Antibody Fv design against a PqqD family protein

The starting design is an antibody Fv that lays its heavy-chain CDR-H3 loop along a strand of the target, a PqqD family protein from an Acidobacteriota bacterium. All structures and binding changes here come from computation, not experiment.

Target sequence: MQYFIRSESVVSRVIAGETLIIPVRKGVGDLASIYSLNPVATVIWQAIQQPCHKQEIVTAIEQEFAGDRQQIEHDVDSFLDEMHSAGLIAPVEPRALGVSA

Starting design: VH: QVQLVESGGGLVKPGGSLRLSCAASGFTFSDDSMNWVRQAPGKGLEWVGRIKSKDFNYTTDHAAPVKGRFAISRDDSENTLYLQMNSLKTEDTAVYYCTTFVTSGRGVFKILTQVWGQGTMVTVSS VL: DIQMTQSPSSLSASVGDRVTITCRAGQSSNGILNWYQQKPGKAPKLLIYAEDNLQSGVPSRFSGSGSGTDFTLTISSLQREDFATYYCQQMDQYWSFGGGTKVEIK

Predicted complex (target, then binder):
């Protein structure tokens, strides 16, 4: 079971009701762009303010949008892959979270 | 090949009306919030207003000097932004630009690149 | 609207000089502060976004800094092509531009 965190290389701002993801100035390259989130991506982003696993993200989306849970799970997988590829989020192992298990 | 082109400027008398258009090409217009910015001759930049995308219910905001006189609309099927200007005053004389952060990519987020049109001149004079 | 006070309104400098332009917001906001360059007869060009992020294709001699209400654009070594007017912009629910700084090369 995989947990996700926000990249430390970005911050977010809410501007006129839209969420923008802004790179923290650290170096040039992969994170030198502003990203705008649509409403679904905004729910995902808000859910991962703290370390969060995929099922928690799916549940948060179900609370805000209509849809079949299996389709939502597939869409969430795709969204997480896109966000990870862009460097906005990262997977984290449960042991790194300091959670007793 | 991302491009914004304003049109519809011209000479109009005080109290008159004019409609400006901004034609977009080379990007998915329907995904982006659109803005109007104006610049009086020899003066600085002044924001006029914004219309959001369909995902944000096309909500609009206007700067105080134009509120109630100007209306911003868009036609996503024609990739066109509009500015309806009514009750024009001499202080509305300016070059009018449309501008946006163009999004690229697919899915839940987009990379933003800012683009401006070349501007269209509106002269409000007796 | 947040009023943006930009200074100086104009300056004259030589090629190679370090140039500093300041912008003060009348109150802080959760918005972002951008910097633009505009040459005569042209649309503005984004230089710096969100206080200190260099826009792609902009030379590294340009830099931005600041937070809260006080912001600075710096040109570390002025070049002939940097003759232009510069604007700060607070991007919030409303957009607010500074009055501009005209940079003239001596």
């Amino acid at each position: 079971m995989q947990y996700f965190i926000r990249s430390e290389s970005v911050v977010s701002r809410v501007i006129a009701g839209e969420t923008l993801i802004i790179p923290v100035r650290k170096g040039v390259g992969d994170l030198a762009s502003i990203y705008s989130l649509n409403p679904v991506a905004t729910v995902i982003w808000q859910a991962i303010q703290q370390p969060c696993h995929k099922q928690e993200i799916v549940t948060a989306i179900e609370q805000e949008f209509a849809g079949d849970r299996q389709q939502i799970e597939h869409d969430v997988d795709s969204f997480l892959d896109e966000m990870h590829s862009a460097g906005l989020i990262a997977p984290v192992e449960p042991r790194a979270l300091g959670v007793s298990a | 090949q991302v491009q914004l082109v304003e049109s519809g400027g011209g000479l109009v008398k005080p109290g008159g009306s004019l409609r400006l258009s901004c034609a977009a090409s080379g990007f998915t217009f329907s995904d982006d919030s659109m803005n109007w910015v104006r610049q009086a001759p020899g003066k600085g930049l002044e924001w006029v207003g914004r219309i959001k995308s369909k995902d944000f219910n096309y909500t609009t905001d206007h700067a105080a000097p134009v509120k109630g006189r100007f209306a911003i609309s868009r036609d996503d099927s024609e990739n066109t932004l509009y500015l309806q200007m009514n009750s024009l005053k001499t202080e509305d004389t300016a070059v009018y630009y449309c501008t946006t952060f163009v999004t690229s990519g697919r899915g839940v987020f987009k990379i933003l690149t800012q683009v401006w049109g070349q501007g269209t001149m509106v002269t409000v004079s007796s | 609207d947040i009023q943006m006070t930009q200074s100086p309104s104009s300056l004259s400098a030589s090629v190679g000089d370090r140039v500093t332009i300041t912008c003060r917001a009348g109150q802080s906001s959760n918005g972002i502060l951008n910097w633009y360059q505009q040459k005569p007869g042209k649309a503005p060009k984004l230089l710096i976004y969100a206080e200190d992020n260099l826009q792609s294709g902009v030379p590294s001699r340009f830099s931005g800094s600041g937070s809260g209400t006080d912001f600075t654009l710096t040109i570390s070594s002025l070049q002939r092509e940097d003759f232009a007017t510069y604007y700060c912009q607070q991007m919030d629910q409303y957009w607010s531009f500074g009055g501009g700084t005209k940079v003239e090369i001596k």

Numbering is sequential along each chain. CDR-H3 pairs its backbone with target Ile34, Ser36 and Asn38, while heavy-chain Val108 and Phe109 cover a hydrophobic patch that includes target Phe79, Met83 and Leu88. CDR-H1 and CDR-H2 meet the region around target Ala16 and Glu18, and the light chain rests against target Arg13, Ile22, Pro23 and Ile34. Each round mutates the baseline, the best design so far.

Round 1 combines heavy-chain Asp55→Gly and Leu112→Trp with light-chain Ile32→Leu. Predicted binding is about the same, so the baseline stays. The tryptophan keeps the backbone bond to target Ile34 but trades Tyr35 and Ser36 for Leu20. The glycine nearly loses target Pro39 while the leucine adds Ile15, so gains and losses may cancel.

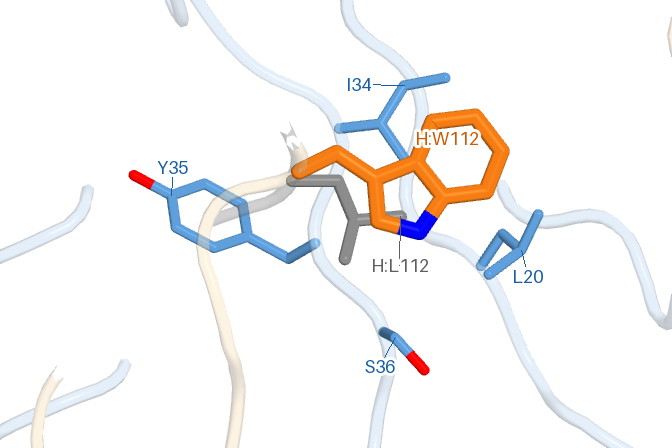
Heavy-chain Leu112→Trp, with the old side chain gray, the new one orange, and target Leu20, Ile34, Tyr35 and Ser36 blue. Each close-up shows one of several predicted models, with close polar atoms joined by dashes; only those that persist from model to model count as bonds in the text.

Round 2 tries light-chain Tyr49→Thr and Asp52→Val, which leave predicted binding level and are dropped. The threonine, a framework residue, still meets target Ile34 but not Pro23. Hydrogen bonds to target Ala32 and Arg25 disappear, suggesting that neither is essential here.

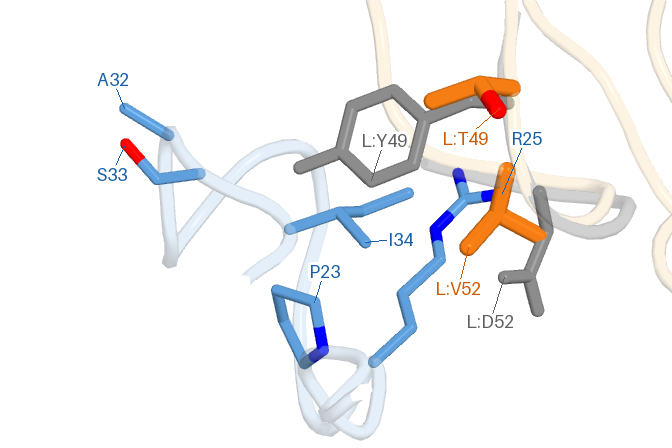
Light-chain Tyr49→Thr and Asp52→Val beside target Pro23, Arg25, Ala32 and Ile34.

In round 3, heavy-chain Arg50→Val and Lys52→Tyr accompany light-chain Gly31→Leu. The variant is predicted to bind far more weakly and is discarded. The CDR-H2 lysine hydrogen-bonds to the backbone of target Ala16 in the baseline, but the mutant cannot be placed reliably, so its contacts are unknown.

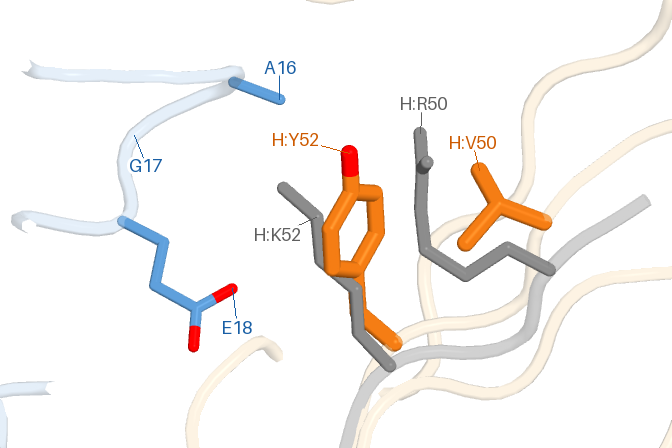
Heavy-chain Lys52→Tyr and Arg50→Val near target Ala16, Gly17 and Glu18.

Round 4 pairs heavy-chain Lys52→Tyr with Asp55→Thr. Much weaker binding is again predicted, and the baseline stands. The original residues touch target Ala16 and Pro39, while the new complex is too uncertain to interpret. Suspicion falls on the shared tyrosine mutation, although it is not tested alone.

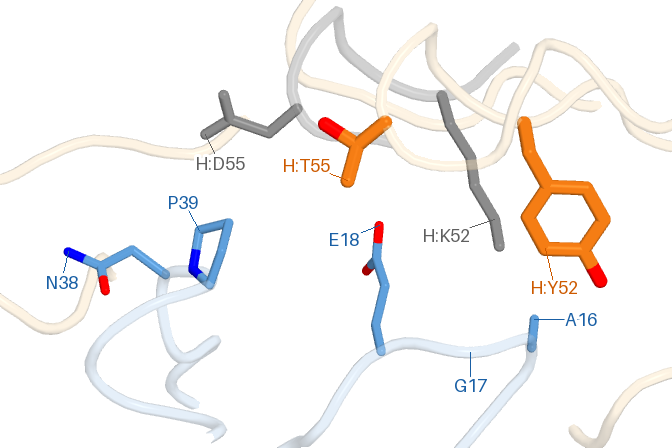
Heavy-chain Lys52→Tyr and Asp55→Thr with target Ala16, Glu18, Asn38 and Pro39.

Round 5 makes heavy-chain Arg106→His and Lys110→Ser in CDR-H3. Predicted binding hardly moves, and neither is kept. The histidine, like the arginine, only grazes target Glu82. The serine preserves the backbone bond to target Ser36, which needs no particular side-chain atom.

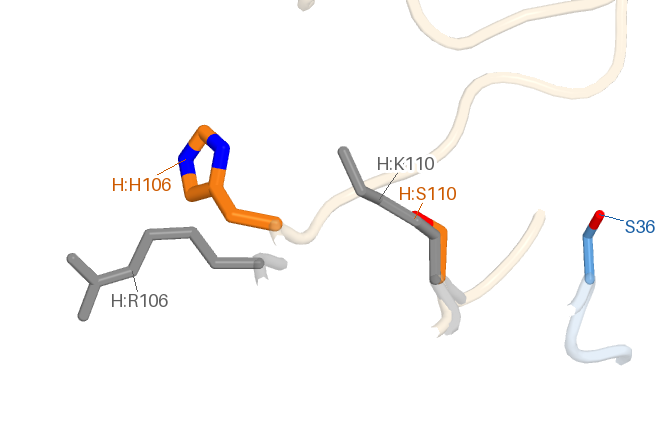
Heavy-chain Lys110→Ser and Arg106→His with target Ser36.

With heavy-chain Arg50→Asn and Phe56→Gly, the round 6 design is predicted to bind more weakly and is set aside. Glycine has no ring to lay against target Glu18, and nearby heavy-chain residues lose their hold on target Ala16, Glu18 and Pro39. This whole side of the interface appears to loosen.

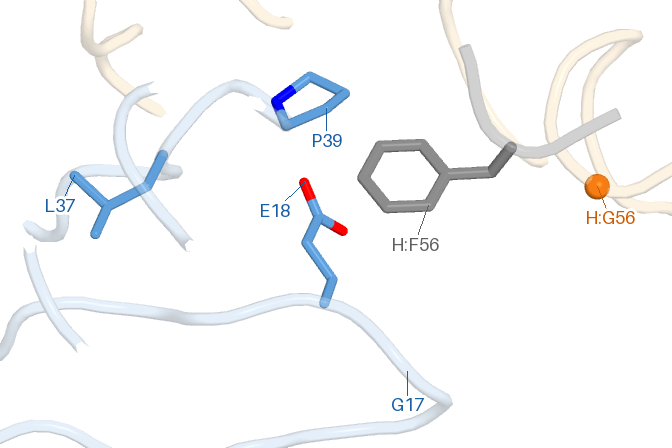
Heavy-chain Phe56→Gly near target Gly17, Glu18, Leu37 and Pro39.

Round 7 introduces heavy-chain Phe56→Leu and Gly107→Arg with light-chain Leu54→Ile. Modelled binding is similar, so nothing carries forward. Heavy-chain Leu56 still covers target Glu18, and the arginine forms a salt bridge with target Glu82 and a hydrogen bond to Ser78. These additions bring no net benefit, for reasons the contacts leave unclear.

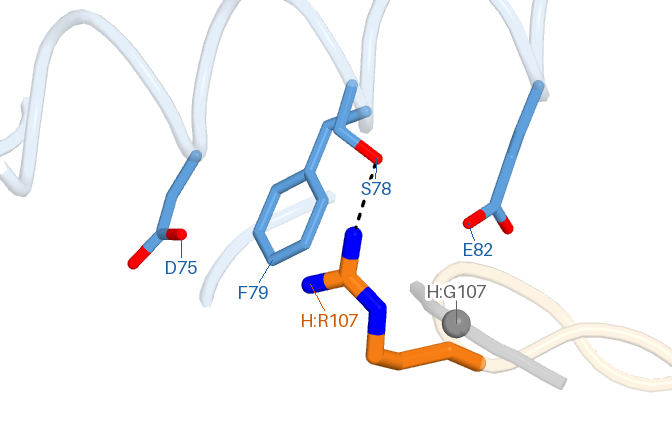
Heavy-chain Gly107→Arg among target Asp75, Ser78, Phe79 and Glu82.

Round 8 combines heavy-chain Val108→Ile and Leu112→Val with light-chain Gln93→Pro. This design is predicted to bind far more tightly and becomes the baseline. The larger isoleucine keeps target Phe79 and Met83 and adds Leu37 and Glu82, plausibly filling the patch better. Heavy-chain Val112 leaves the strand, and the backbone bond to target Asn38 passes to heavy-chain Gly107, suggesting that the loop shifts. The proline only brushes target Ala16. No single mutation can be credited.

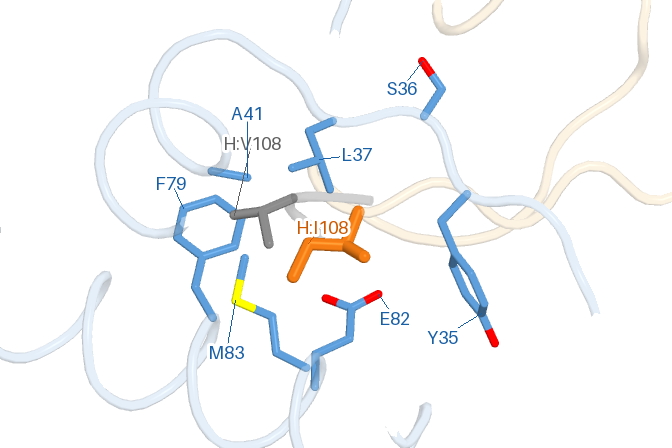
Heavy-chain Val108→Ile with target Leu37, Ala41, Phe79, Glu82 and Met83.

Round 9 tries heavy-chain Gly107→Phe and light-chain Pro93→Glu. Tighter binding is predicted, and both are kept. Where glycine offers only backbone, the ring lies against target Ser78 and Phe79, and heavy-chain Ile108 gains target Tyr35. The glutamate stays marginal near target Ala16, so burial of the ring is the likelier explanation.

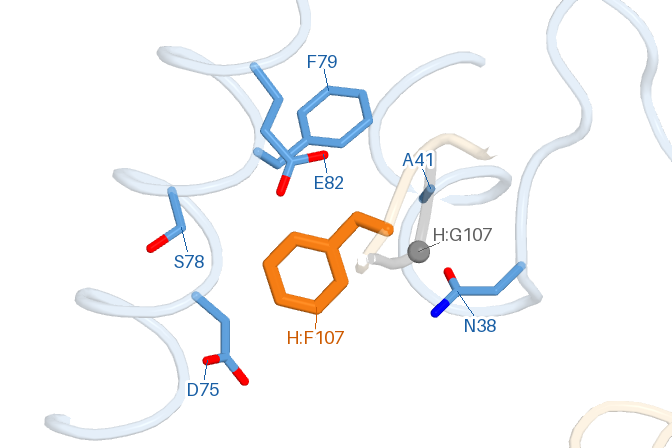
Heavy-chain Gly107→Phe beside target Asn38, Ser78, Phe79 and Glu82.

In round 10, heavy-chain Phe56→Tyr joins light-chain Asn53→Phe and Met91→Glu, with no clear change in predicted binding. The tyrosine adds a hydrogen bond to the backbone of target Leu37, the new CDR-L2 ring covers target Ile22, Pro23 and Ile34, and the glutamate skims Ile15. Despite the broader contact, the baseline stays.

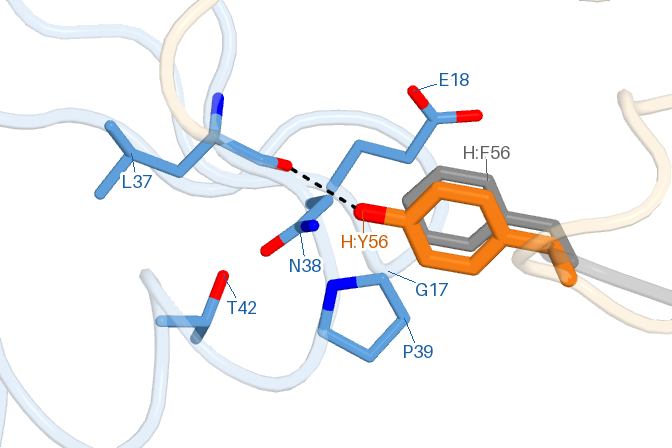
Heavy-chain Phe56→Tyr near target Glu18, Leu37, Pro39 and Thr42.

Round 11 uses just heavy-chain Phe56→Tyr and light-chain Asn53→Phe. It is predicted to bind about as tightly as the baseline and is not adopted. Much the same contacts form, so the omitted glutamate is unlikely to have masked a gain.

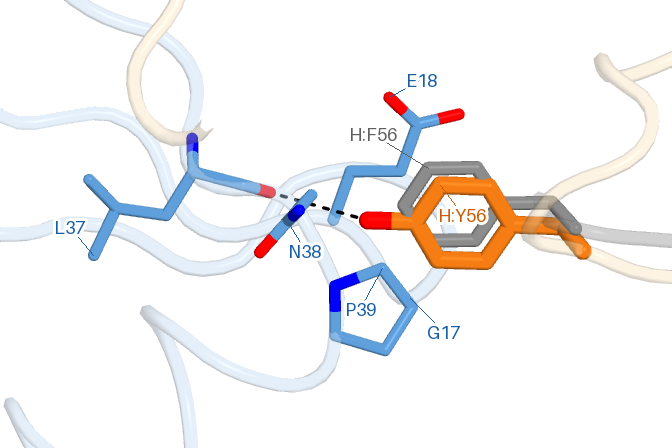
Heavy-chain Phe56→Tyr with target Glu18, Leu37 and Pro39.

Round 12 pairs heavy-chain Phe56→Tyr with light-chain Met91→Glu. Computed binding is again level, and the baseline holds. The bond to target Leu37 recurs and the glutamate now rests on target Ile15, a hydrophobic partner with little to offer a carboxylate.

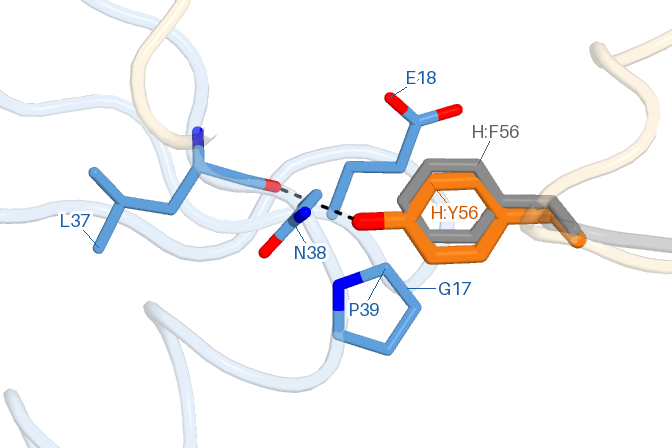
Heavy-chain Phe56→Tyr beside target Gly17, Glu18, Leu37 and Asn38.

Round 13 makes heavy-chain Phe107→Trp and Phe109→Ile with light-chain Gly31→Asp. The variant is predicted to bind far more weakly and is dropped. The tryptophan touches more of the target, including Val40 and Asp75, and the isoleucine keeps the backbone bond to target Ser36. CDR-L1, however, loses its hydrogen bond and packing with target Arg13. That loss or the bulkier ring may matter, but the contacts do not explain so large a fall.

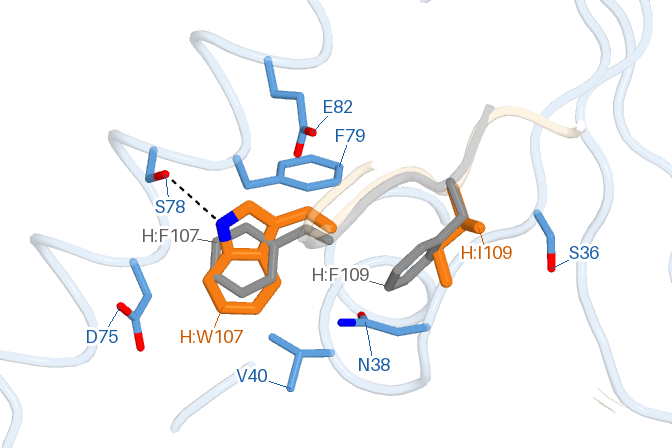
Heavy-chain Phe107→Trp and Phe109→Ile with target Ser36, Asn38, Val40, Phe79 and Glu82.

Round 14 combines heavy-chain Phe56→Tyr and Phe109→Lys with light-chain Ser29→Thr. The result is predicted to bind more tightly and replaces the baseline. The tyrosine bonds to target Leu37, the lysine retains the pairing with Ser36, and the threonine makes no lasting contact. Heavy-chain Phe107 moves from target Ser78 toward Val40 and Ala41, perhaps seating better. Since earlier tyrosine variants show no gain, the benefit may depend on its companions.

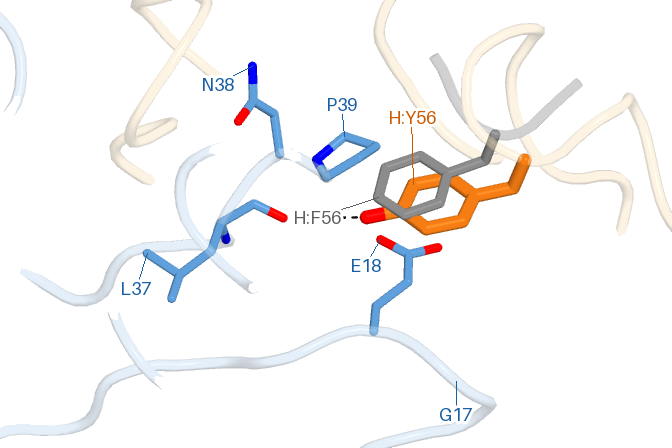
Heavy-chain Phe56→Tyr alongside target Glu18, Leu37, Asn38 and Pro39.

Round 15 brings heavy-chain Arg106→Trp and light-chain Ile32→Val and Asn53→Asp. They make little difference to predicted binding and are not retained. The tryptophan adds packing against target Asn38 and Phe79, and the valine against Ile15, possibly offsetting the hydrogen bond to target Arg25 that the aspartate lacks.

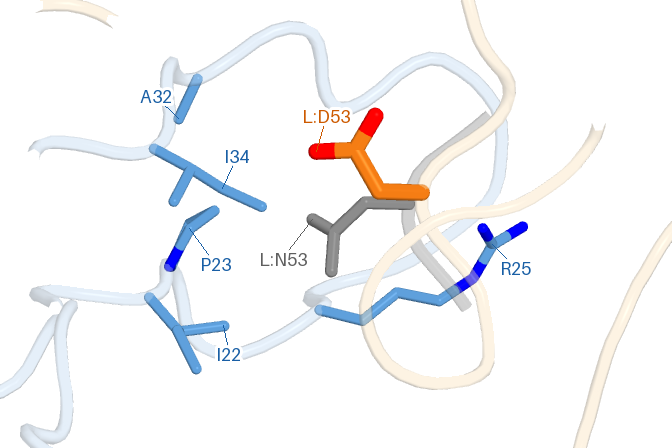
Light-chain Asn53→Asp near target Ile22, Pro23, Arg25 and Ile34.

Round 16 tests heavy-chain Ser33→Thr and Phe107→Leu with light-chain Asn30→Ser. Predicted binding weakens, so the baseline remains. The threonine keeps the bond to target Glu18 and the new serine stays peripheral, but the leucine no longer reaches target Val40, Ala41, Ile44 or Met83. It probably underfills the space between the helices.

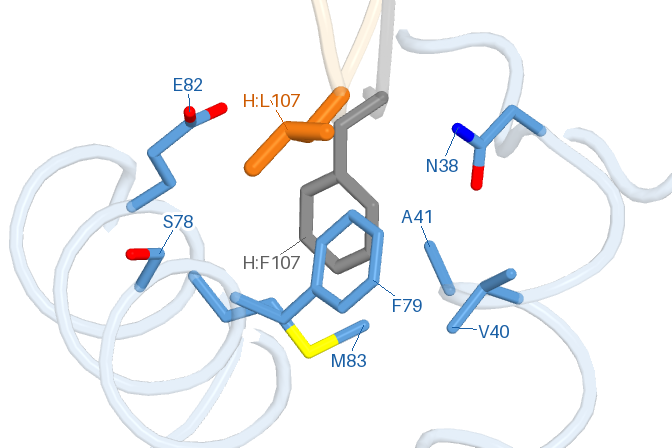
Heavy-chain Phe107→Leu among target Val40, Ala41, Phe79 and Met83.

Round 17 combines heavy-chain Tyr56→Pro with light-chain Asp52→Arg and Met91→Gly. Far weaker binding is predicted, and all are discarded. The proline gives up target Glu18 and Leu37, the glycine scarcely reaches Ile15, and the arginine still lies against target Arg25, now bringing like charges together. Any of these could contribute.

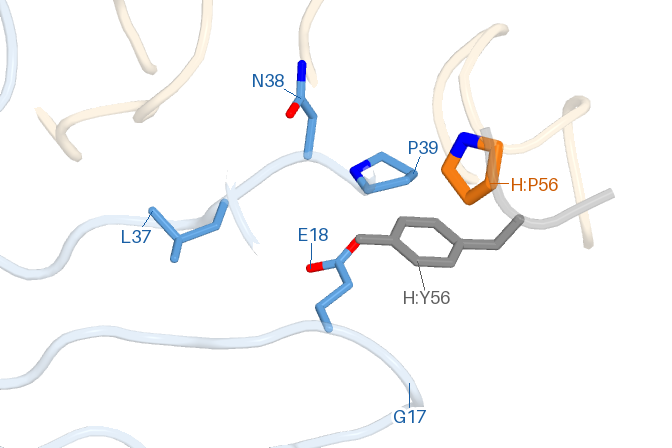
Heavy-chain Tyr56→Pro beside target Glu18, Leu37 and Pro39.

In round 18, heavy-chain Lys52→Phe and Lys110→Thr accompany light-chain Asn53→Tyr. The design is predicted to bind more weakly and is not kept. The tyrosine spreads across target Ile22, Pro23, Arg25 and their neighbours, but the heavy chain loses hydrogen bonds to target Ala16, Glu18, Leu37 and Ile34. Extra light-chain contact apparently cannot make up for them.

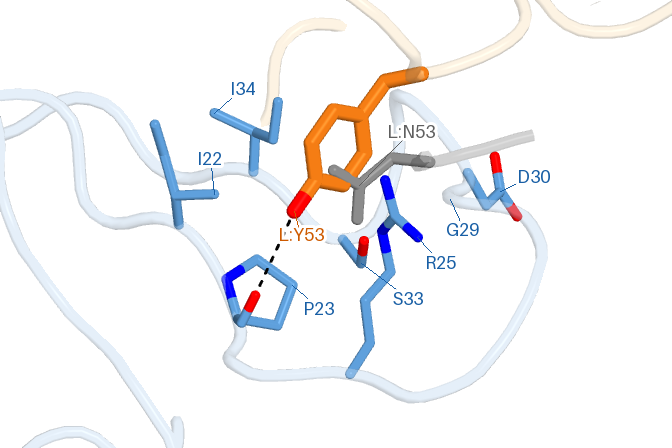
Light-chain Asn53→Tyr with target Ile22, Pro23, Arg25, Gly29, Asp30 and Ile34.

The best design is that of round 14, which has a confidently modelled interface and is predicted to bind far more tightly than the start. It carries heavy-chain Phe56→Tyr, Gly107→Phe, Val108→Ile, Phe109→Lys and Leu112→Val, with light-chain Ser29→Thr and Gln93→Glu.

Final design: VH: QVQLVESGGGLVKPGGSLRLSCAASGFTFSDDSMNWVRQAPGKGLEWVGRIKSKDYNYTTDHAAPVKGRFAISRDDSENTLYLQMNSLKTEDTAVYYCTTFVTSGRFIKKIVTQVWGQGTMVTVSS VL: DIQMTQSPSSLSASVGDRVTITCRAGQSTNGILNWYQQKPGKAPKLLIYAEDNLQSGVPSRFSGSGSGTDFTLTISSLQREDFATYYCQQMDEYWSFGGGTKVEIK

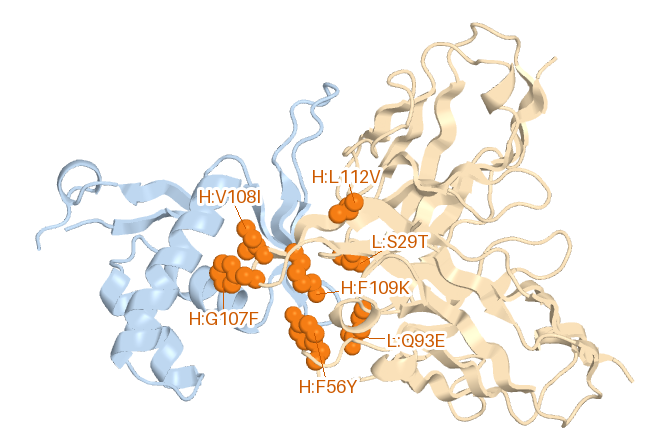
The final complex, with the target pale blue, the binder pale orange and side chains that differ from the start as orange spheres.

Against this target, the predictions favor a CDR-H3 that pairs its backbone with target Ile34, Ser36 and Asn38 while filling the hydrophobic patch around Phe79 and Met83. Heavy-chain Phe107 and Ile108 are the best combination tried, and variants containing leucine or tryptophan in place of that phenylalanine fare worse. Heavy-chain position 109 pairs through its backbone and accepts lysine. On the flank, the predictions favor a small hydroxyl residue at heavy-chain position 33 for target Glu18, heavy-chain Lys52 for the Ala16 backbone, and a sizeable side chain such as tyrosine at heavy-chain position 56.

The changes to avoid are aromatics at heavy-chain position 52 and glycine or proline at 56, although each is seen only alongside other mutations. The light-chain edge tolerates several substitutions, but enlarging its contact through light-chain position 53 brings no predicted gain in the combinations tried.